Editing a nanobody against a phage integrase family protein

Target, a phage integrase family protein from Gammaproteobacteria: MKPELNHNATGVKRPFKLEEIWRIRTRIEIQNNLMQLALLNLAIDSKLRSCDLLSLKVRDVATLDQVFERVQLTQKKTGIEVQFEITPRTQQSIIHWVQEVKLQPSDYLFRSIRRSNQPISYSYYRSIIRSWAEQLGLDCDLGTRKPSMIKTPYRLHNLSAKQ

Starting nanobody, numbered sequentially: EVQLVESGGGVVQPGGSLRLSCAASGFTISDASMYWYRQAAGIERELIAAIYSTGFIYYVDSVKGRFTISRDNSENTMYLQMNSLRAEDTGLYYCARNEVTPDDGGEWYNFDLSWGQGTLVTVSS

In silico complex, binder last:
């Protein structure tokens, strides 16, 4: 049976598989990358598109004392109200991240270290996703690595509800 | 050099108590975020309690109300008071210290985690 990896690399995006998510999470934990761990876990729980995910502020997901178990927000591009639950694993990773970098309620949850009034850029977000795929060998069909921001098709948004 | 040395582990019956100690050297414990992790056989380490440099204290639900994290700054030592111990609390207990620094090139943070050697807690009848 051929690998489940998308060897075609024609710009077709697929979600990471559950097994791949567990492998990525383990690598992030070994690397002790607190922002990426919170980002991965919340992306999975929330199923938000990157524009809404990166726009979250600390106060959208937490009080001073705890991370919310359920969040309601209005999507920026559509105006549609969405709700999602935050699992205990994700709550823990958010607390760890917020406290270690001393984020305030008004800060973006995924704040840029160089621009404290902005989230991490979309291009940086995409580079993180590509880095995850590369760490698993999922972009081996990209032997022609490009200098541009055109990156791997993998994304988190379409993850199974089985999470 | 950063060093963390755990002590206080042992064998205790269910319902018993232990106090774990984490003696720190190479840094001032009150300036750092300090953690207790637990690792049961065949399972990954899990964060069970933290006292962050902000003063915020975190416990995982399974230990809330039973475990208390604290620091003694004069002894540069962190503690974990464990009460009402259960069989599922059996495992290696590690203290850890996290250092957060900006990534040299961008929008990333580097996190340097220092570990102790661990102290074994066995809860058995």
């Amino acid at each position: 049976m051929k690998p489940e990896l998308n060897h075609n690399a024609t710009g077709v995006k697929r979600p990471f598989k559950l097994e791949e998510i567990w492998r990525i999470r383990t690598r992030i934990e070994i690397q002790n990358n607190l922002m990426q761990l919170a980002l991965l876990n919340l992306a999975i729980d929330s199923k938000l598109r990157s524009c809404d995910l990166l726009s979250l502020k600390v106060r959208d997901v937490a009080t001073l004392d705890q991370v919310f178990e359920r969040v309601q927000l209005t999507q920026k591009k559509t105006g549609i109200e969405v709700q999602f639950e935050i699992t205990p694993r994700t709550q823990q990773s958010i607390i760890h991240w917020v406290q270690e970098v001393k984020l305030q309620p008004s800060d973006y949850l995924f704040r840029s270290i160089r621009r404290s009034n902005q989230p991490i850029s979309y291009s940086y977000y995409r580079s993180i996703i590509r880095s995850w795929a590369e760490q698993l060998g999922l972009d081996c069909d990209l032997g022609t690595r490009k200098p541009s921001m055109i990156k791997t098709p993998y994304r988190l948004h379409n993850l199974s509800a089985k999470q | 050099e950063v060093q963390l040395v755990e002590s206080g582990g042992g064998v205790v019956q269910p319902g018993g108590s232990l106090r774990l100690s984490c003696a720190a050297s190479g840094f001032t414990i009150s300036d750092a975020s300090m953690y207790w992790y637990r690792q049961a056989a065949g399972i990954e380490r899990e964060l069970i309690a933290a006292i962050y440099s902000t003063g915020f204290i975190y416990y995982v639900d399974s230990v809330k109300g039973r475990f208390t994290i604290s620091r003694d700054n004069s002894e540069n030592t962190m503690y974990l008071q464990m009460n009402s111990l259960r069989a599922e609390d059996t495992g290696l207990y590690y203290c850890a210290r996290n250092e957060v620094t900006p990534d040299d090139g961008g929008e990333w943070y580097n996190f340097d985690l220092s570990w102790g050697q661990g102290t074994l807690v066995t809860v058995s009848s």

All structures and binding effects here are predicted by computation, not measured in a lab.

1. The first step is Phe56Tyr/Tyr58Phe/Leu113Gln. In the binder's CDR2, Phe56 touches target Asp65, Ile95 and Gln99, and Tyr58 touches target Gln92 and Ile95; CDR3's Leu113 meets target Asn32. With these edits, predicted affinity rises, making this the current lead. Tyr56 loses target Asp65, Phe58 trades target Ile95 for His96, and Gln113 keeps its contact. Binder Trp108 and Tyr109 also gain contacts, which may help, but no single edit can take credit.

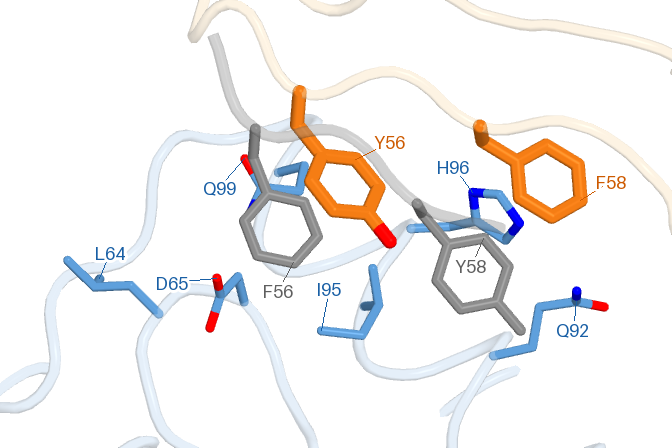
Phe56Tyr/Tyr58Phe near target Gln92, Ile95, His96 and Gln99, with old side chains gray, new ones orange and target residues blue. Each close-up shows one of several predicted models, with close polar atoms joined by dashes; the text follows the consensus of the predictions, so the two can differ.

2. Tyr56Arg/Asn98Tyr replaces the ring on target Ile95 and Gln99, and a CDR3 amide that hydrogen-bonds to target Asn32 and Glu100. The prediction: strongly unfavorable. No reliable pose emerges, so lost hydrogen bonds and crowding are only plausible causes.

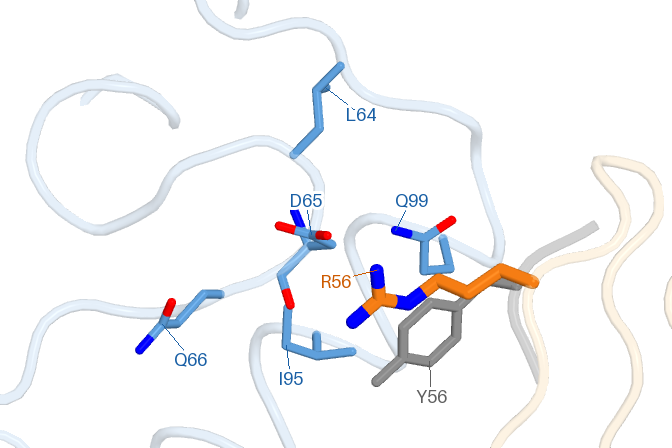
Tyr56Arg overlaid on the earlier pose, near target Asp65, Ile95 and Gln99.

3. Pro102Met/Tyr109Ile changes two CDR3 residues touching target Ile113. Tyr109 also contacts target Met35 and Trp97 and hydrogen-bonds to target Tyr124 and the Arg111 and Ile113 backbone. The pair appears to impair modelled binding. Both replacements still reach Ile113, but Ile109 loses Met35 and the hydrogen bonds, a likely cost, though Met102 may share the blame.

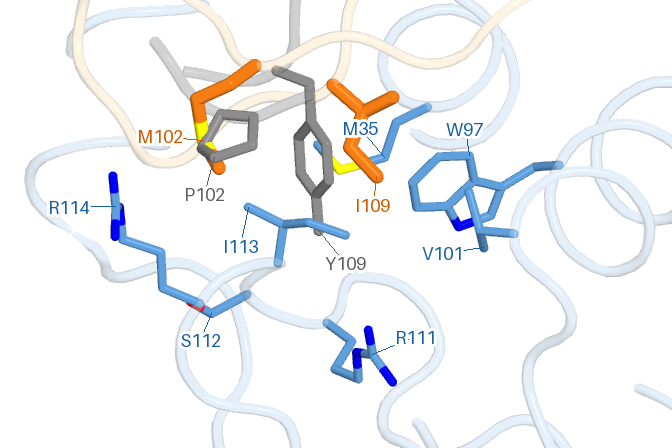
Pro102Met/Tyr109Ile near target Met35, Trp97, Arg111 and Ile113.

4. Tyr56Asn puts a small amide in place of the CDR2 ring lying against target Ile95 and Gln99. With this edit, computed affinity falls. Asn56 hydrogen-bonds to Gln99 but leaves Ile95, suggesting that a polar bond cannot replace the ring's hydrophobic cover.

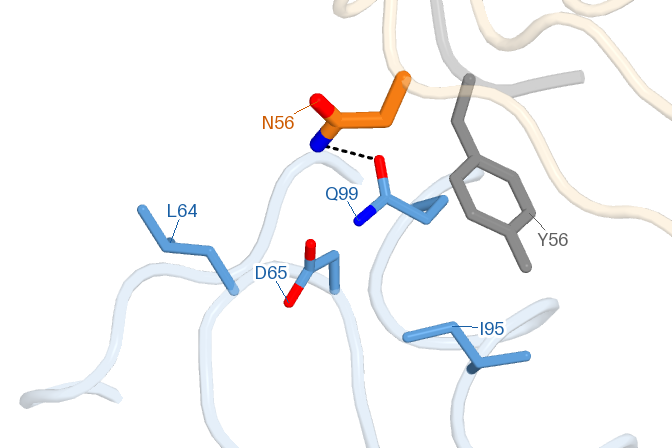
Tyr56Asn beside target Ile95 and Gln99.

5. Phe111Tyr adds a hydroxyl to the CDR3 ring resting on target Asn33, Leu34 and Trp97. The predicted effect: unfavorable. Tyr111 leaves Trp97 and hydrogen-bonds to target Asn33 and the Leu34 and Met35 backbone. Those bonds may not repay the cost of stripping water from the hydroxyl.

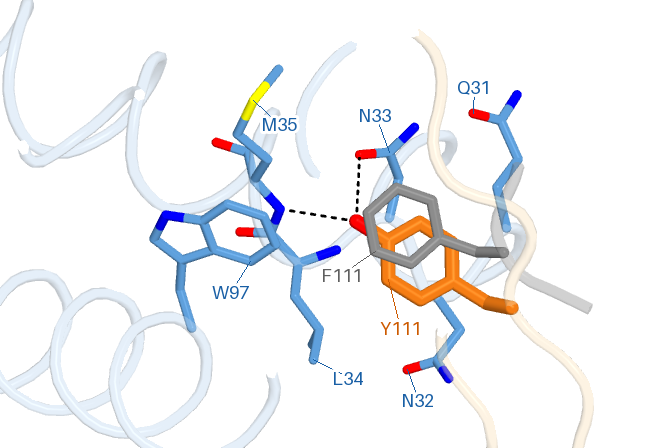
Phe111Tyr among target Asn33, Leu34, Met35 and Trp97.

6. Ser33His/Val100Tyr/Tyr109Glu alters CDR1's hydrogen bond to target Glu100, a CDR3 contact with target Glu100 and Val101, and the ring on target Met35, Trp97 and Ile113. It appears to impair predicted binding severely. There is no trustworthy pose; bulk near Glu100 or charge on a hydrophobic patch could be responsible.

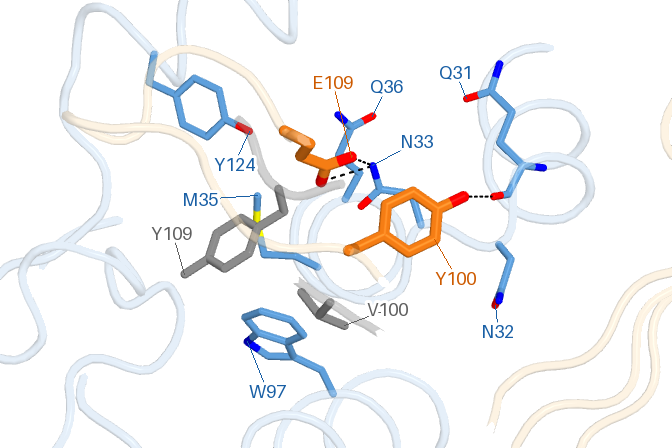
Val100Tyr/Tyr109Glu with target Asn32, Met35, Trp97 and Tyr124.

7. Trp108Gly/Tyr109Leu removes two CDR3 aromatics, the first on target Tyr124, Ser127 and Ile128, the second on target Met35, Trp97 and Ile113. With both edits, expected affinity rises, and this becomes the current lead. Gly108 only grazes the target, while Leu109 keeps Trp97 and Ile113. Binder Glu107 gains a backbone hydrogen bond with target Ile113, and binder Asp103 reaches target Tyr124. Glycine's flexibility may let the loop settle differently, though this step cannot separate the edits.

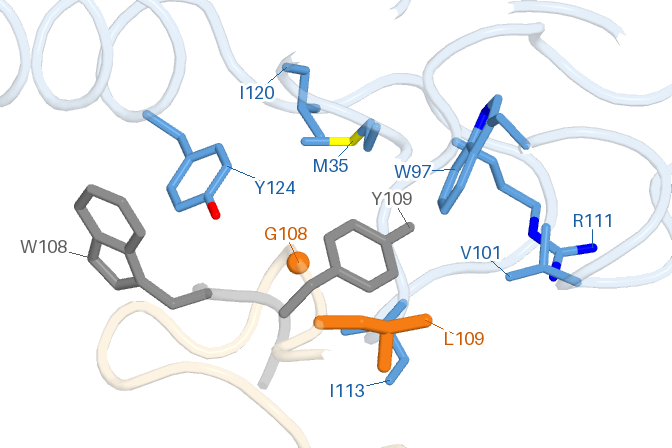
Trp108Gly/Tyr109Leu near target Trp97, Ile113 and Tyr124.

8. Next is Asn98His/Val100Asn/Phe111Asn in CDR3. Asn98 bonds to target Asn32 and Glu100, Val100 brushes that glutamate, and Phe111 covers a patch including target Leu34, Trp97 and Val101. The computed verdict: strongly unfavorable. The binder cannot be placed confidently, perhaps because the edits disturb both hydrogen bonding and hydrophobic packing.

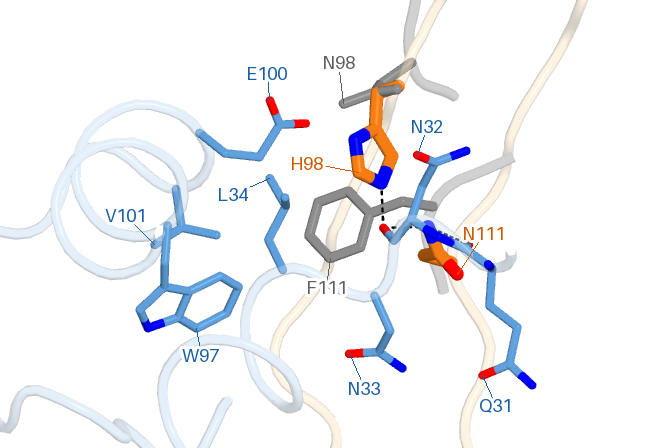
Asn98His/Phe111Asn near target Asn32, Leu34, Trp97 and Glu100.

9. Gly106Leu/Phe111Ile changes a CDR3 glycine that skims target Ile113 and Arg114, along with the same phenylalanine. The pair appears to weaken modelled binding. Leu106 makes little contact, Ile111 retains only target Leu34, and binder Asp103 loses target Tyr124. A poorly fitting branched side chain or a stiffer loop could explain it.

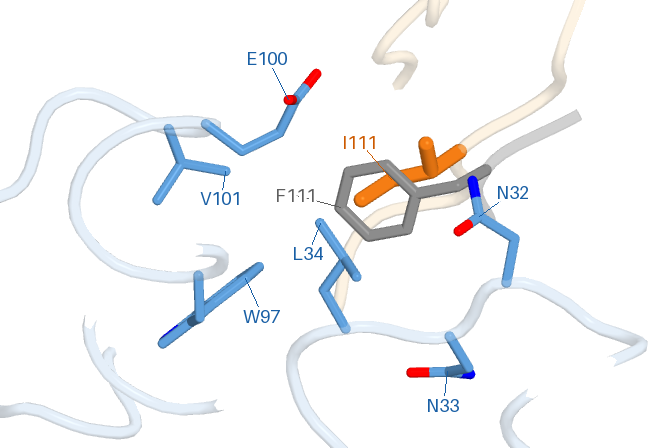
Phe111Ile beside target Leu34, Trp97 and Val101.

10. In Thr54Val/Pro102Asn/Glu107Asp, CDR2's threonine starts out hydrogen-bonded to target Gln99, and the proline lightly touches target Ile113. CDR3's glutamate forms a salt bridge with target Arg114 and hydrogen bonds to target Ser121. With these edits, predicted affinity falls sharply, leaving no dependable pose. Valine lacks the hydroxyl and aspartate has less reach, so either might break polar contacts.

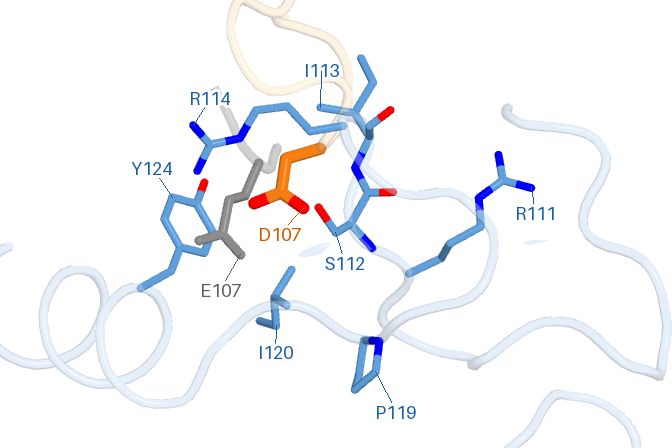
Glu107Asp overlaid on the earlier pose, near target Ile113, Arg114 and Tyr124.

11. Tyr52Phe takes the hydroxyl off a CDR2 ring that hydrogen-bonds to target His96 and lies against His96, Gln99 and Glu100. The prediction: favorable, so the edit joins the current lead. Phe52 keeps all three packing partners, and binder Gly106 gains a backbone bond with target Arg114. The ring seems to matter more than its hydroxyl, which may be costly to bury.

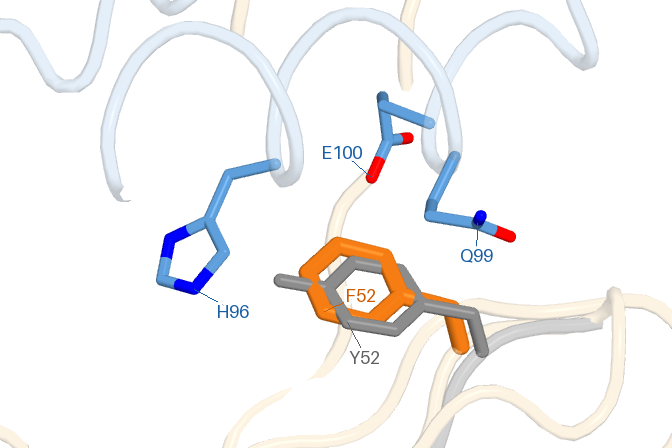
Tyr52Phe against target His96, Gln99 and Glu100.

12. Asn98Asp turns the CDR3 amide bonded to target Asn32 and Glu100 into a carboxylate. This appears to impair computed binding badly. No convincing pose remains, but aspartate's side chain cannot donate a hydrogen bond and probably repels Glu100.

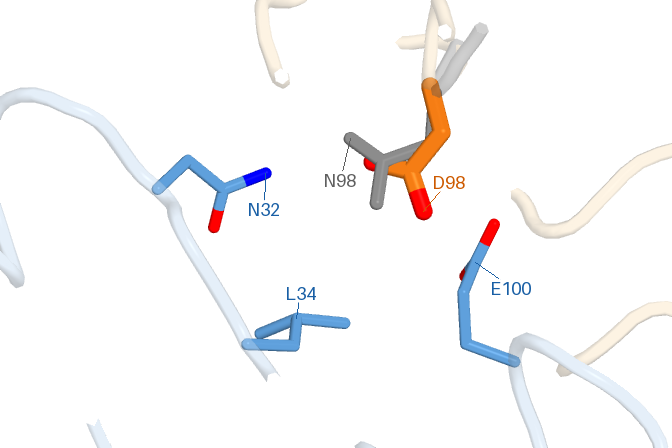
Asn98Asp overlaid on the earlier pose, near target Asn32, Leu34 and Glu100.

13. Phe111Leu replaces the CDR3 ring now touching target Asn32, Asn33, Leu34 and Trp97. With it, predicted affinity stays about where it was, and the current lead keeps Phe111. Leu111 contacts target Leu34 and Glu100, and its backbone bonds to target Asn32. A suitably shaped nonpolar side chain apparently suffices, even without reaching Trp97.

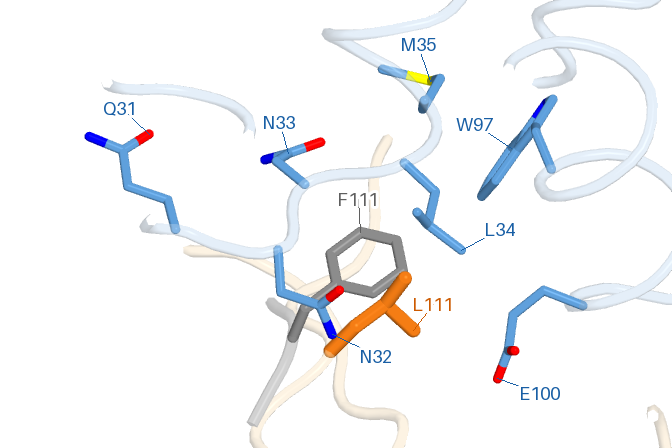
Phe111Leu among target Asn32, Leu34, Trp97 and Glu100.

14. Leu109Tyr restores the original CDR3 residue where leucine touches target Trp97 and Ile113. The modelled effect: favorable, and this becomes the current lead. Tyr109 adds target Met35, Val101 and Arg111 and hydrogen-bonds to the target backbone at Arg111 and Ile113. Both ring and hydroxyl seem useful here, which suggests that the gain in step 7 comes from Trp108Gly.

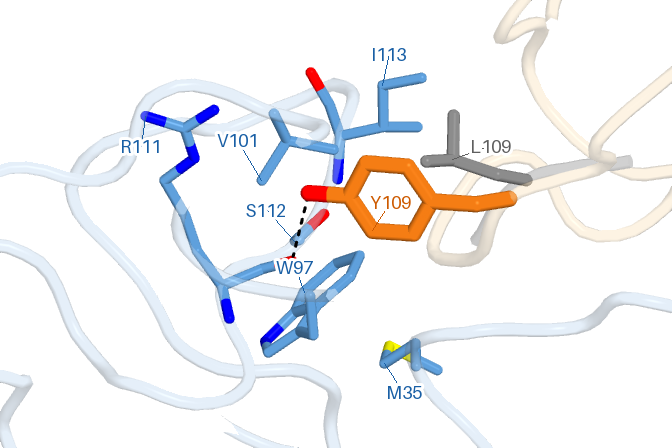
Leu109Tyr among target Met35, Trp97, Val101, Arg111 and Ile113.

15. Gln113Gly removes the CDR3 side chain resting on target Asn32. It appears to reduce predicted binding greatly. Gly113 makes no lasting contact, the pose shifts, and target Glu100 loses its hydrogen bond from binder Ser33 and its packing with binder Asn98. A side chain here may brace the loop's base.

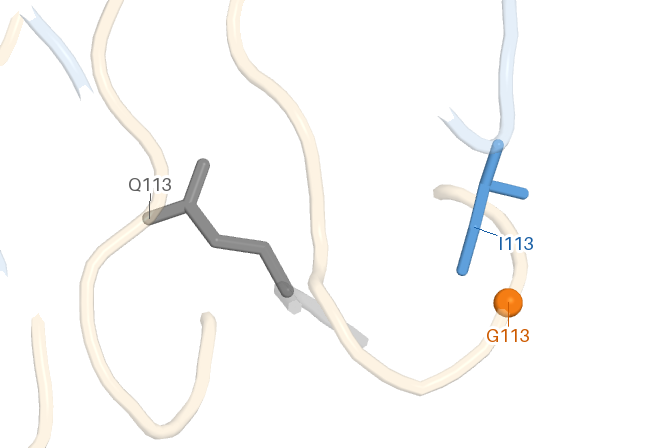
Gln113Gly, with the old binder overlaid on the new pose and target Ile113 shown.

The best design comes from step 14. It carries Tyr52Phe/Phe56Tyr/Tyr58Phe/Trp108Gly/Leu113Gln and is predicted to bind far better than the start.

Final sequence: EVQLVESGGGVVQPGGSLRLSCAASGFTISDASMYWYRQAAGIERELIAAIFSTGYIFYVDSVKGRFTISRDNSENTMYLQMNSLRAEDTGLYYCARNEVTPDDGGEGYNFDQSWGQGTLVTVSS

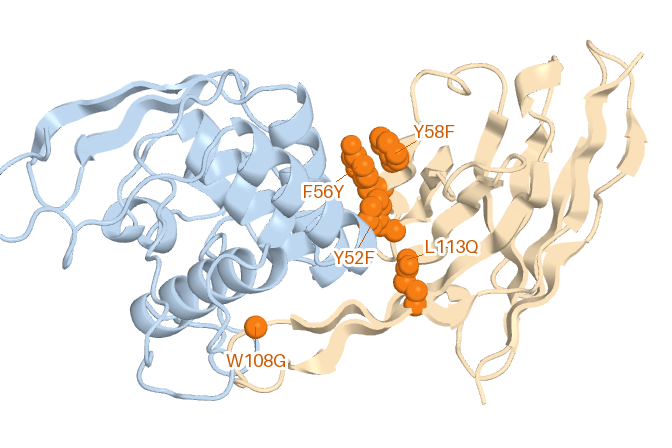
The final complex, with the target pale blue, the binder pale orange and side chains that differ from the start as orange spheres.

For this target, the predictions favor aromatic rings at binder positions 52, 56 and 58, along the target helix from Gln92 to Glu100, with phenylalanine preferred at 52. Around target Glu100, they favor keeping the binder's neutral polar Ser33, Tyr35 and Asn98. In CDR3, they favor tyrosine at 109 for packing and bonds to the target backbone, phenylalanine or leucine at 111, a side chain such as glutamine at 113, and probably glycine at 108. Binder Thr54 and Glu107 supply hydrogen bonds that look worth keeping, though neither is edited alone.

The edits to avoid, on these predictions, are an acid at 98, a small amide at 56, an added hydroxyl at 111 and glycine at 113. An extra hydrogen bond does not by itself mean better predicted binding, as steps 4 and 5 show.